Side-chain replacements in a minibinder against a cytochrome c domain-containing protein

Our target is a cytochrome c domain-containing protein from a Flavobacteriales bacterium, with this sequence: MIRTILLLGAFVVLLSLDRAGEPWTAPPEADRMKDPMAGDPKAAVRGAKVFRSLCWTCHGVEGRGDGPNATVLKVKPADLGSGPVQQQTNGALYWKITHGRGEMASYEQVLSREDRWALAHYIRTLAHP

We start from this 63-residue minibinder: MTTAERWLAAVDRFAERFGDEEDARNRAKYNRRMARAYAGTKRGEIQFRRFQNISDWYARERQ

A model of the two together, with the target as the first chain:
């Protein structure tokens, strides 16, 4: 009985992920990246400037997924202040900004490494209950 | 015109109109990089359409 319940629970979780769209999970190696801006008090300010210039158009000015381009996307942009986003490491956020997926572009050739790390720091400032 | 040429021309018009603002200057800078990196790809067509949409938004909202 207990073993059957565990298998059904895992199956339901997989089906839920498929219905809500496949989760975007960075590889485990991203969690081990050293953040070169750790402890830098200007990192979030630098990230805010990049965000206002590029990211808000989909994610919205407060990162809620409600920017003016959100209505033309097939997949709603993540709420960057949400628990699921905020529980990710800075390395995972940096990895996602670097590589993109689907309608979110890869920023590797567009933003410097430092700007991509700074965006991770700015995303922390968007946390909300 | 190629997709890259259309995209870069659109960025130049945007920068001419809105480039007094730092955020708009940076947006133009980043979109030139996007055009160089992604023009001619499906991902690039999506990003160019989004740039055009935001350019139209600027024209409506930043009078």
């Amino acid at each position: 009985m207990i073993r059957t319940i565990l298998l059904l629970g895992a199956f339901v979780v997989l089906l839920s992920l498929d219905r809500a769209g496949e989760p975007w999970t960075a590889p485990p190696e991203a969690d081990r990246m050293k953040d070169p801006m750790a402890g830098d008090p200007k990192a979030a300010v630098r990230g805010a400037k990049v965000f206002r210039s590029l990211c808000w158009t989909c994610h919205g000015v407060e990162g809620r997924g409600d920017g003016p381009n959100a209505t033309v996307l097939k997949v709603k942009p993540a709420d960057l202040g949400s628990g699921p986003v905020q529980q990710q490491t800075n390395g995972a956020l940096y990895w996602k900004i670097t590589h993109g997926r689907g309608e979110m572009a890869s920023y590797e050739q567009v933003l410097s490494r430092e700007d991509r790390w700074a965006l991770a720091h700015y995303i922390r400032t968007l946390a909300h209950p | 015109m190629t997709t890259a040429e259309r995209w870069l021309a659109a960025v130049d018009r945007f920068a001419e109109r809105f480039g007094d603002e730092e955020d708009a200057r940076n947006r133009a800078k980043y979109n030139r990089r996007m055009a160089r990196a992604y023009a001619g790809t499906k991902r690039g067509e999506i990003q160019f359409r989004r740039f055009q949409n935001i350019s139209d938004w600027y024209a409506r909202e930043r009078q």

All the structures and binding outcomes here are computational estimates, and none has been measured.

We begin with I54H, on the binder's third helix, where the isoleucine rests against the target's T57, P68 and N69. What I54H does, basically, is cut predicted binding sharply. The variant has no reliable placement on the target, so we cannot say what the histidine touches. Plausibly a flat, polar ring is a poor substitute for a branched hydrocarbon here. The starting design remains our best so far, which we will call the incumbent.

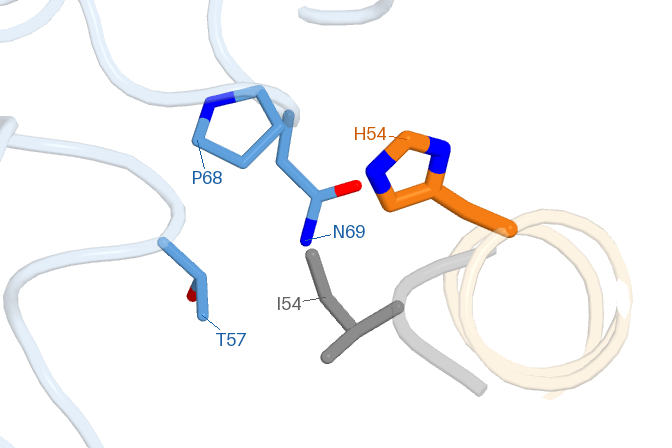
I54H is laid onto the earlier design's pose, with the old side chain in gray, the new one in orange, and target residues T57, P68 and N69 in blue. Only one of the repeated predictions is pictured each time, with dashes for its possible hydrogen bonds; the description keeps to bonds found in a majority of the models.

Next is Y30G, on the binder's second helix. This tyrosine lies across the target's S53, L54, V110 and L111. With glycine there, binding is expected to fall far below the incumbent's. No dependable bound structure emerges. Glycine removes the whole side chain and also tends to loosen a helix, so either effect could be responsible.

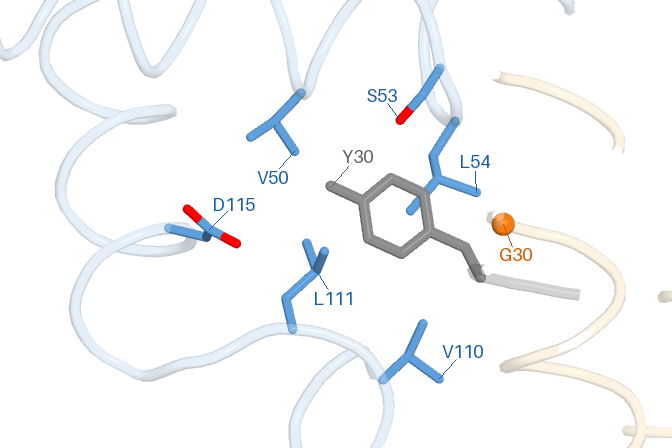
Y30G is shown with the target's V50, S53, L54, V110 and L111.

Further along that helix, Y38S replaces a tyrosine that hydrogen-bonds to the backbone of the target's S106. Put simply, Y38S is predicted to make this binder stick more tightly. The serine makes no lasting contact with the target, so the contacts don't explain the gain. Perhaps accommodating the bulky ring costs more than its hydrogen bond returns. We carry Y38S forward in the new incumbent.

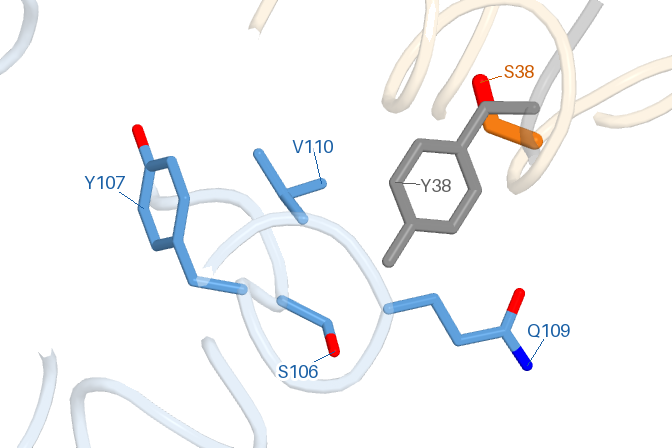
Y38S is shown with the target's S106, Y107, Q109 and V110.

Now take N53H, on the binder's third helix, where the asparagine hydrogen-bonds to N69 in a target loop. What this replacement does is leave predicted binding about as it was. The histidine keeps that bond and leans on the target's V72, while the binder's M34 picks up contact with the target's Y107. Either polar side chain seems able to serve here, and the added contacts bring no clear benefit. We keep the asparagine.

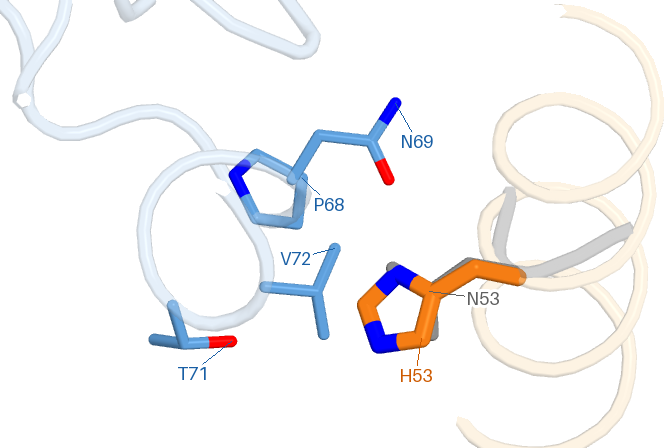
N53H is shown with the target's P68, N69, T71 and V72.

Back on the binder's second helix, we try R33L. The arginine lies against the target's V110 and hydrogen-bonds to its backbone. For this variant, binding is expected to drop steeply relative to the incumbent. Its position on the target is uncertain. Leucine could in principle pack against a valine, but its side chain cannot donate a hydrogen bond, which may be the loss that matters.

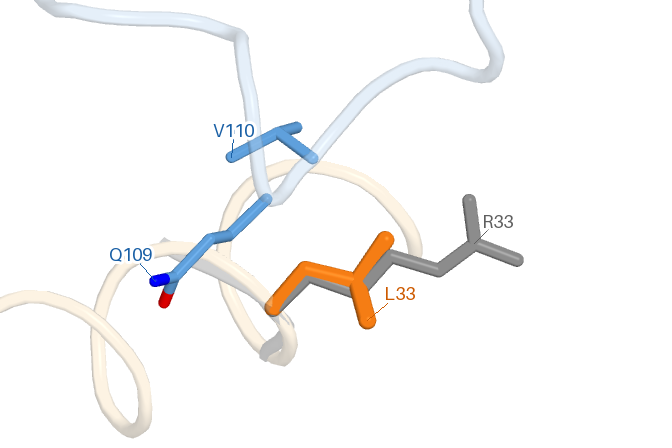
R33L is laid onto the earlier design's pose, beside the target's Q109 and V110.

With I54V, we return to the binder isoleucine that touches the target's T57, P68 and N69. In plain terms, the binder is predicted to stick less tightly. Valine still reaches T57 but loses P68 and N69. It is nonpolar and branched like isoleucine, only one carbon smaller, so the likely lesson is that this position needs enough length to reach the target's loop.

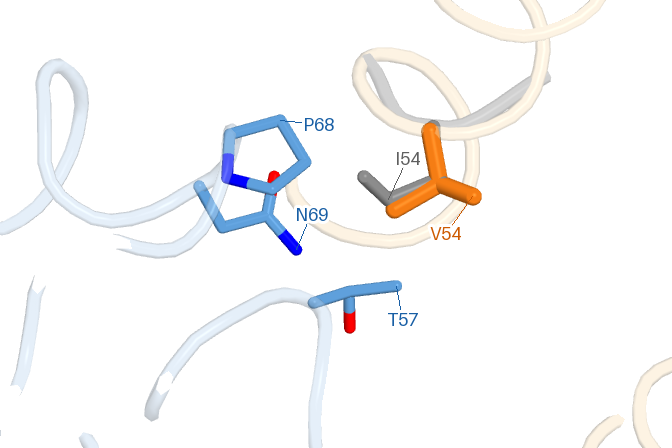
I54V is shown with the target's T57, P68 and N69.

Y30I puts isoleucine in place of the binder tyrosine that spans the target's S53, L54, V110 and L111. What Y30I does, in the prediction, is reduce binding drastically. As with glycine, there is no trustworthy complex to inspect. Hydrophobic character alone is apparently not enough, and it may take the breadth of an aromatic ring to bridge the target's helix and the neighboring loop.

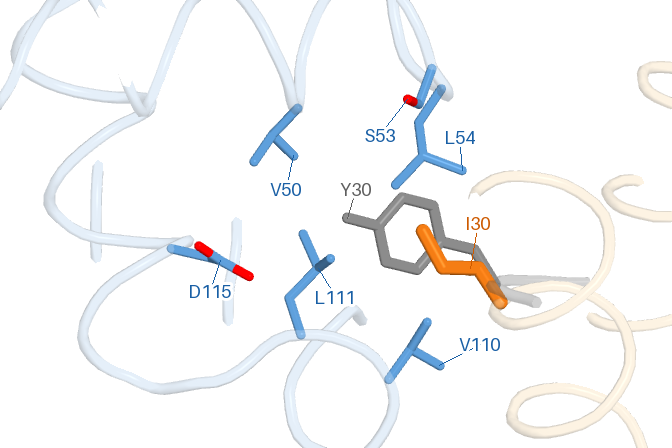
Y30I is shown with the target's V50, S53, L54, V110 and L111.

Consider Q47R, on the binder's third helix. In the incumbent, the glutamine hydrogen-bonds to the backbone of the target's E103 and sits against its A105. Once arginine is there, binding is expected to decrease a great deal. The model finds no convincing way to seat this variant. Arginine can donate hydrogen bonds too, so the trouble may be its extra length or its charge so close to the target's backbone.

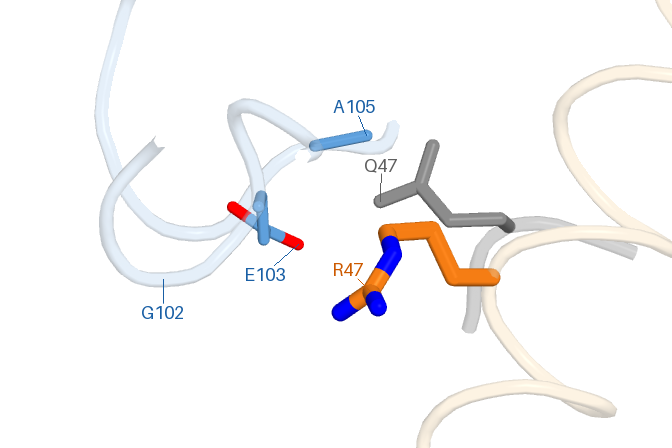
Q47R is shown with the target's G102, E103 and A105.

R33M revisits the binder arginine that both packs against the target's V110 and bonds to its backbone. Put simply, R33M is predicted to make the binder stick far less tightly. Again the bound arrangement is unresolved. Methionine is long and flexible, a fair imitation of arginine's stem, yet it fares like leucine. Together, these trials suggest that the charged, hydrogen-bonding tip is what this position needs.

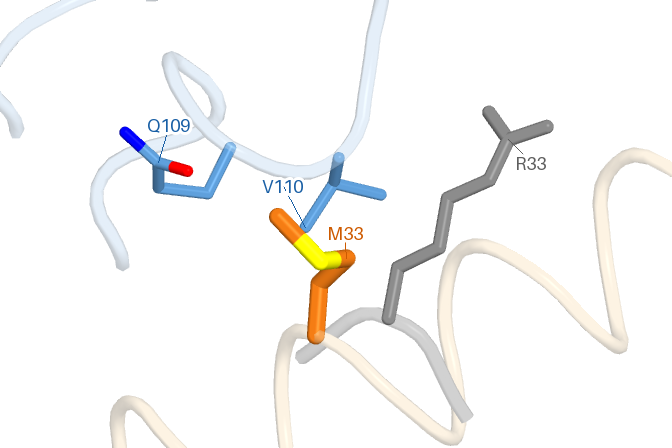
R33M is shown with the target's Q109 and V110.

Toward the end of the binder's third helix, W57I replaces a tryptophan that rests on the target's W56 and P68. The basic effect is to reduce predicted binding. Isoleucine holds on to P68 but no longer touches W56. A broad ring system can cover both a proline and another aromatic side chain, and the smaller residue probably cannot span that surface.

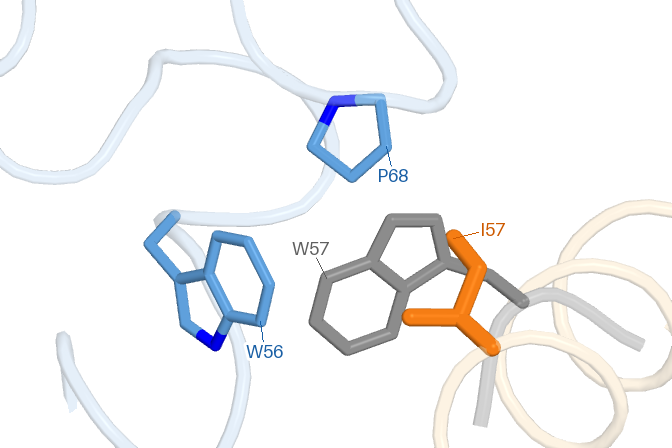
W57I is shown with the target's W56 and P68.

In the Q47Y trial, we again replace the binder glutamine that touches the target's A105 and bonds to the backbone of its E103. Here binding is expected to end up far weaker than the incumbent's. The placement is too uncertain for us to read new contacts. Tyrosine and arginine differ chemically but are both larger than glutamine, which suggests limited room along this loop, or a hydrogen bond with demanding geometry.

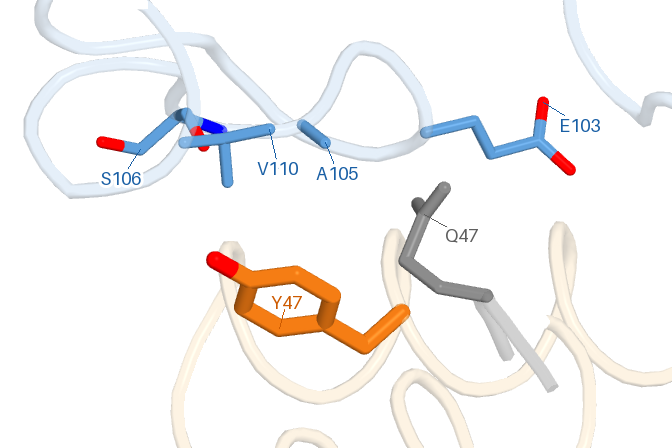
Q47Y is laid onto the earlier design's pose, beside the target's E103, A105, S106 and V110.

Now we move to R27L, on the binder's second helix. This arginine touches the target's S53 and hydrogen-bonds to its backbone. What R27L does, basically, is boost predicted binding. The leucine gives up the hydrogen bond and settles against the target's L54. A nonpolar side chain probably suits this face of the target's helix, and removing a positive charge near the target's K49 and R52 may also help. The incumbent becomes R27L/Y38S.

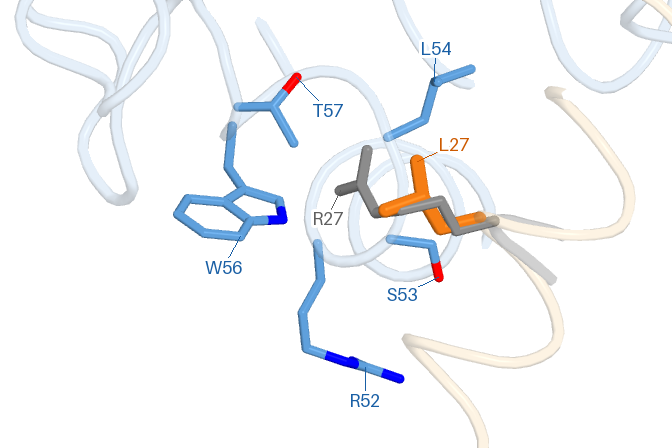
R27L is shown with the target's R52, S53, L54, W56 and T57.

Next door on the binder, N26D replaces an asparagine that hydrogen-bonds to the target's S53. With this variant, binding is expected to stay roughly level with the incumbent. The aspartate forms a salt bridge with the target's K49 instead. We seem to have traded one polar interaction for another of similar worth, perhaps because water competes for both. The asparagine stays.

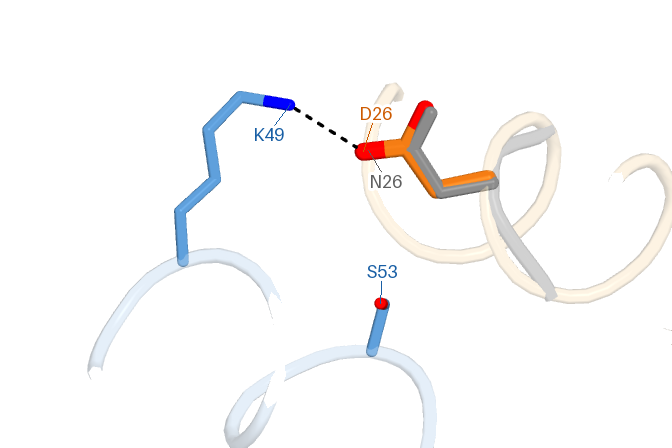
N26D is shown with the target's K49 and S53.

M34W, also on the binder's second helix, replaces a methionine in contact with the target's Y107 and V110. Simply put, this binder is predicted to stick much less tightly. The tryptophan keeps those partners and adds the target's L54 and A105, but the binder's Q47 loses its own packing against A105. The large ring may be crowding that glutamine aside. Notice that a residue can touch more of the target while the design as a whole fares worse.

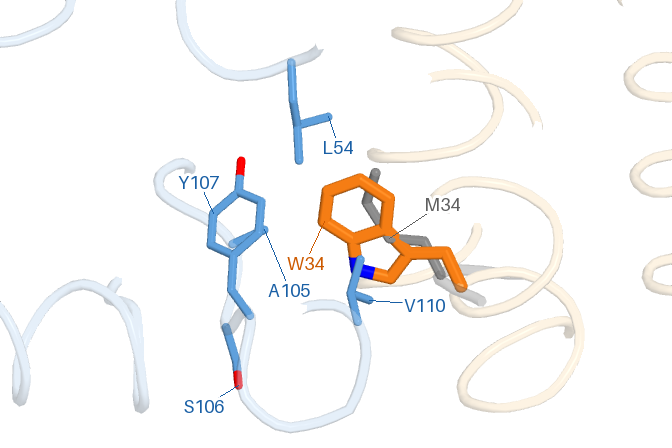
M34W is shown with the target's L54, A105, S106, Y107 and V110.

On the binder's third helix we come to R50L. The arginine lies against the target's C58, N69 and L73, and hydrogen-bonds to its Y107 and the backbone of its E103. The arginine's own backbone also bonds to N69. What R50L does is increase predicted binding. Leucine keeps that backbone bond and the packing on N69 and L73, but the other contacts go, as does the bond from the binder's N26 to the target's S53.

The contacts alone don't account for this result. One possibility is that partly burying arginine's charge costs more than its hydrogen bonds repay, whereas leucine packs without that penalty. The incumbent is now R27L/Y38S/R50L.

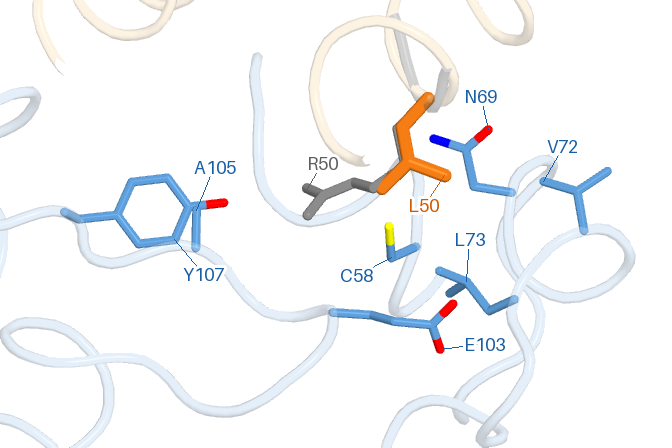
R50L is shown with the target's C58, N69, V72, L73, E103, A105 and Y107.

M34Q takes us back to the binder's methionine, which in this incumbent touches the target's V110. Once glutamine is in place, binding is expected to remain about level. The glutamine rests on V110 as well. Set beside the tryptophan result, this suggests that a slim, flexible shape matters more here than polarity does. We keep the methionine.

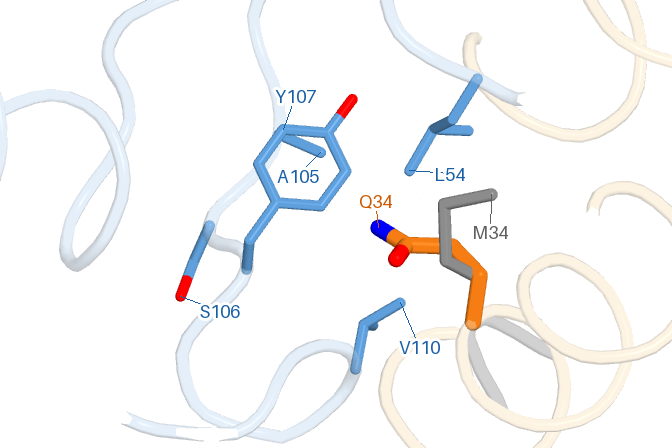
M34Q is shown with the target's L54, A105, S106, Y107 and V110.

With L27M, we vary the binder leucine that now sits against the target's S53 and L54. Put simply, the binder is predicted to stick much as before. Methionine touches the target's S53 and W56, and the binder's Y30 regains contact with S53. Since methionine does about as well without touching L54, the advantage over arginine probably comes from nonpolar character more than from any particular partner. Leucine remains in the incumbent.

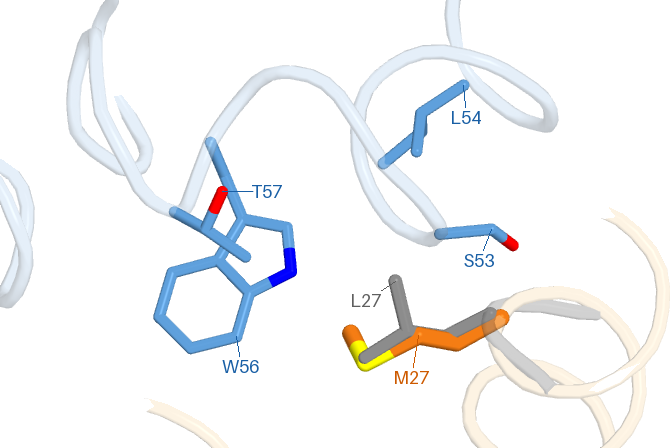
L27M is shown with the target's S53, L54, W56 and T57.

Y58F removes the hydroxyl from a tyrosine on the binder's third helix that only grazes the target's W56. What Y58F does, basically, is leave predicted binding about where it was. The phenylalanine packs against W56, while the binder's N53 loses a hydrogen bond to the backbone of the target's P68. These changes may offset each other, or both may be minor. The tyrosine stays.

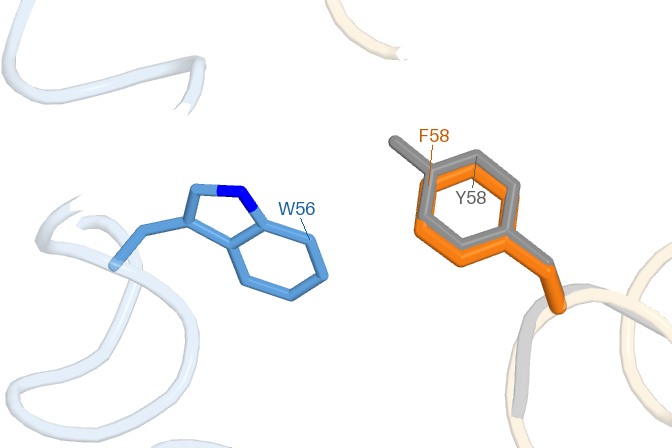
Y58F is shown with the target's W56.

I54G removes the binder side chain that meets the target's T57, P68 and N69. For this variant, binding is expected to decrease relative to the incumbent. Glycine merely brushes N69. Elsewhere, the binder's Y30 gains contact with the target's S53, but hydrogen bonds are lost from the binder's D23 to that serine and from the binder's R43 to the backbone of the target's H99. As with valine, lost packing is the likely cause, and here the binder may also shift on the surface.

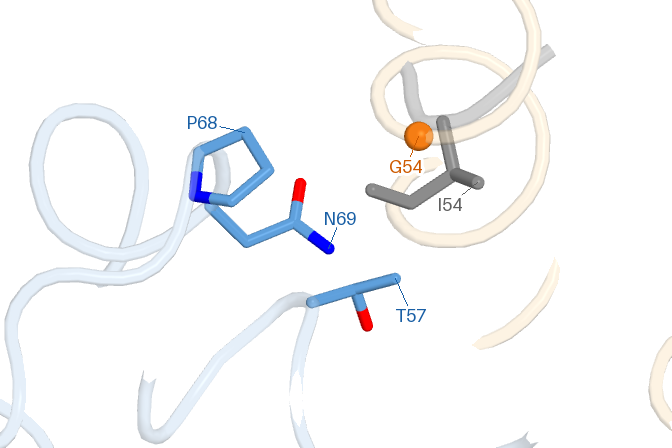
I54G is shown with the target's T57, P68 and N69.

The best design of the series is therefore R27L/Y38S/R50L. It is predicted to bind far better than the starting design, and its interface is modelled with confidence. Here is its sequence: MTTAERWLAAVDRFAERFGDEEDARNLAKYNRRMARASAGTKRGEIQFRLFQNISDWYARERQ

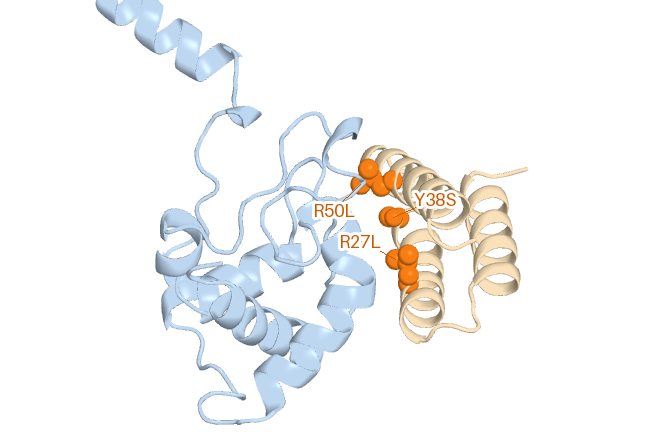
The whole final complex is shown with the target in pale blue, the binder in pale orange, and the side chains that differ from the start as orange spheres.

So what does this target want from a binder? On the binder's second helix, the predictions favor a broad aromatic residue, Y30, over the target's V50, L54, V110 and L111, and a long hydrogen-bond donor, R33, reaching the backbone of V110. On the third helix, they favor a medium-sized polar residue, Q47, beside the target's E103 and A105. They also favor a nonpolar side chain with the reach of I54 against the target's T57, P68 and N69, and the large ring of W57 over the target's W56 and P68. Every replacement tried at these positions lowers predicted binding.

At binder positions 27 and 50, the predictions prefer leucine to arginine, with methionine about as good at 27, and at 38 they prefer a small serine to tyrosine. There is some latitude at binder positions 26, 34, 53 and 58, where aspartate, glutamine, histidine and phenylalanine, respectively, make little difference. The final model also has salt bridges from the binder's E22 to the target's K49 and R52, and from the binder's D23 to that same R52, while the binder's R43 bonds to the target's backbone at H99 and G102. No trial tests those binder residues directly.

As for what to avoid, the predictions argue against shrinking binder positions 30, 54 or 57, putting histidine at 54, removing the polar tip at 33, or adding bulk at 34 or 47. They also caution against judging a design by how much it touches, because each replacement we carry forward gives up a hydrogen bond to the target and still improves predicted binding.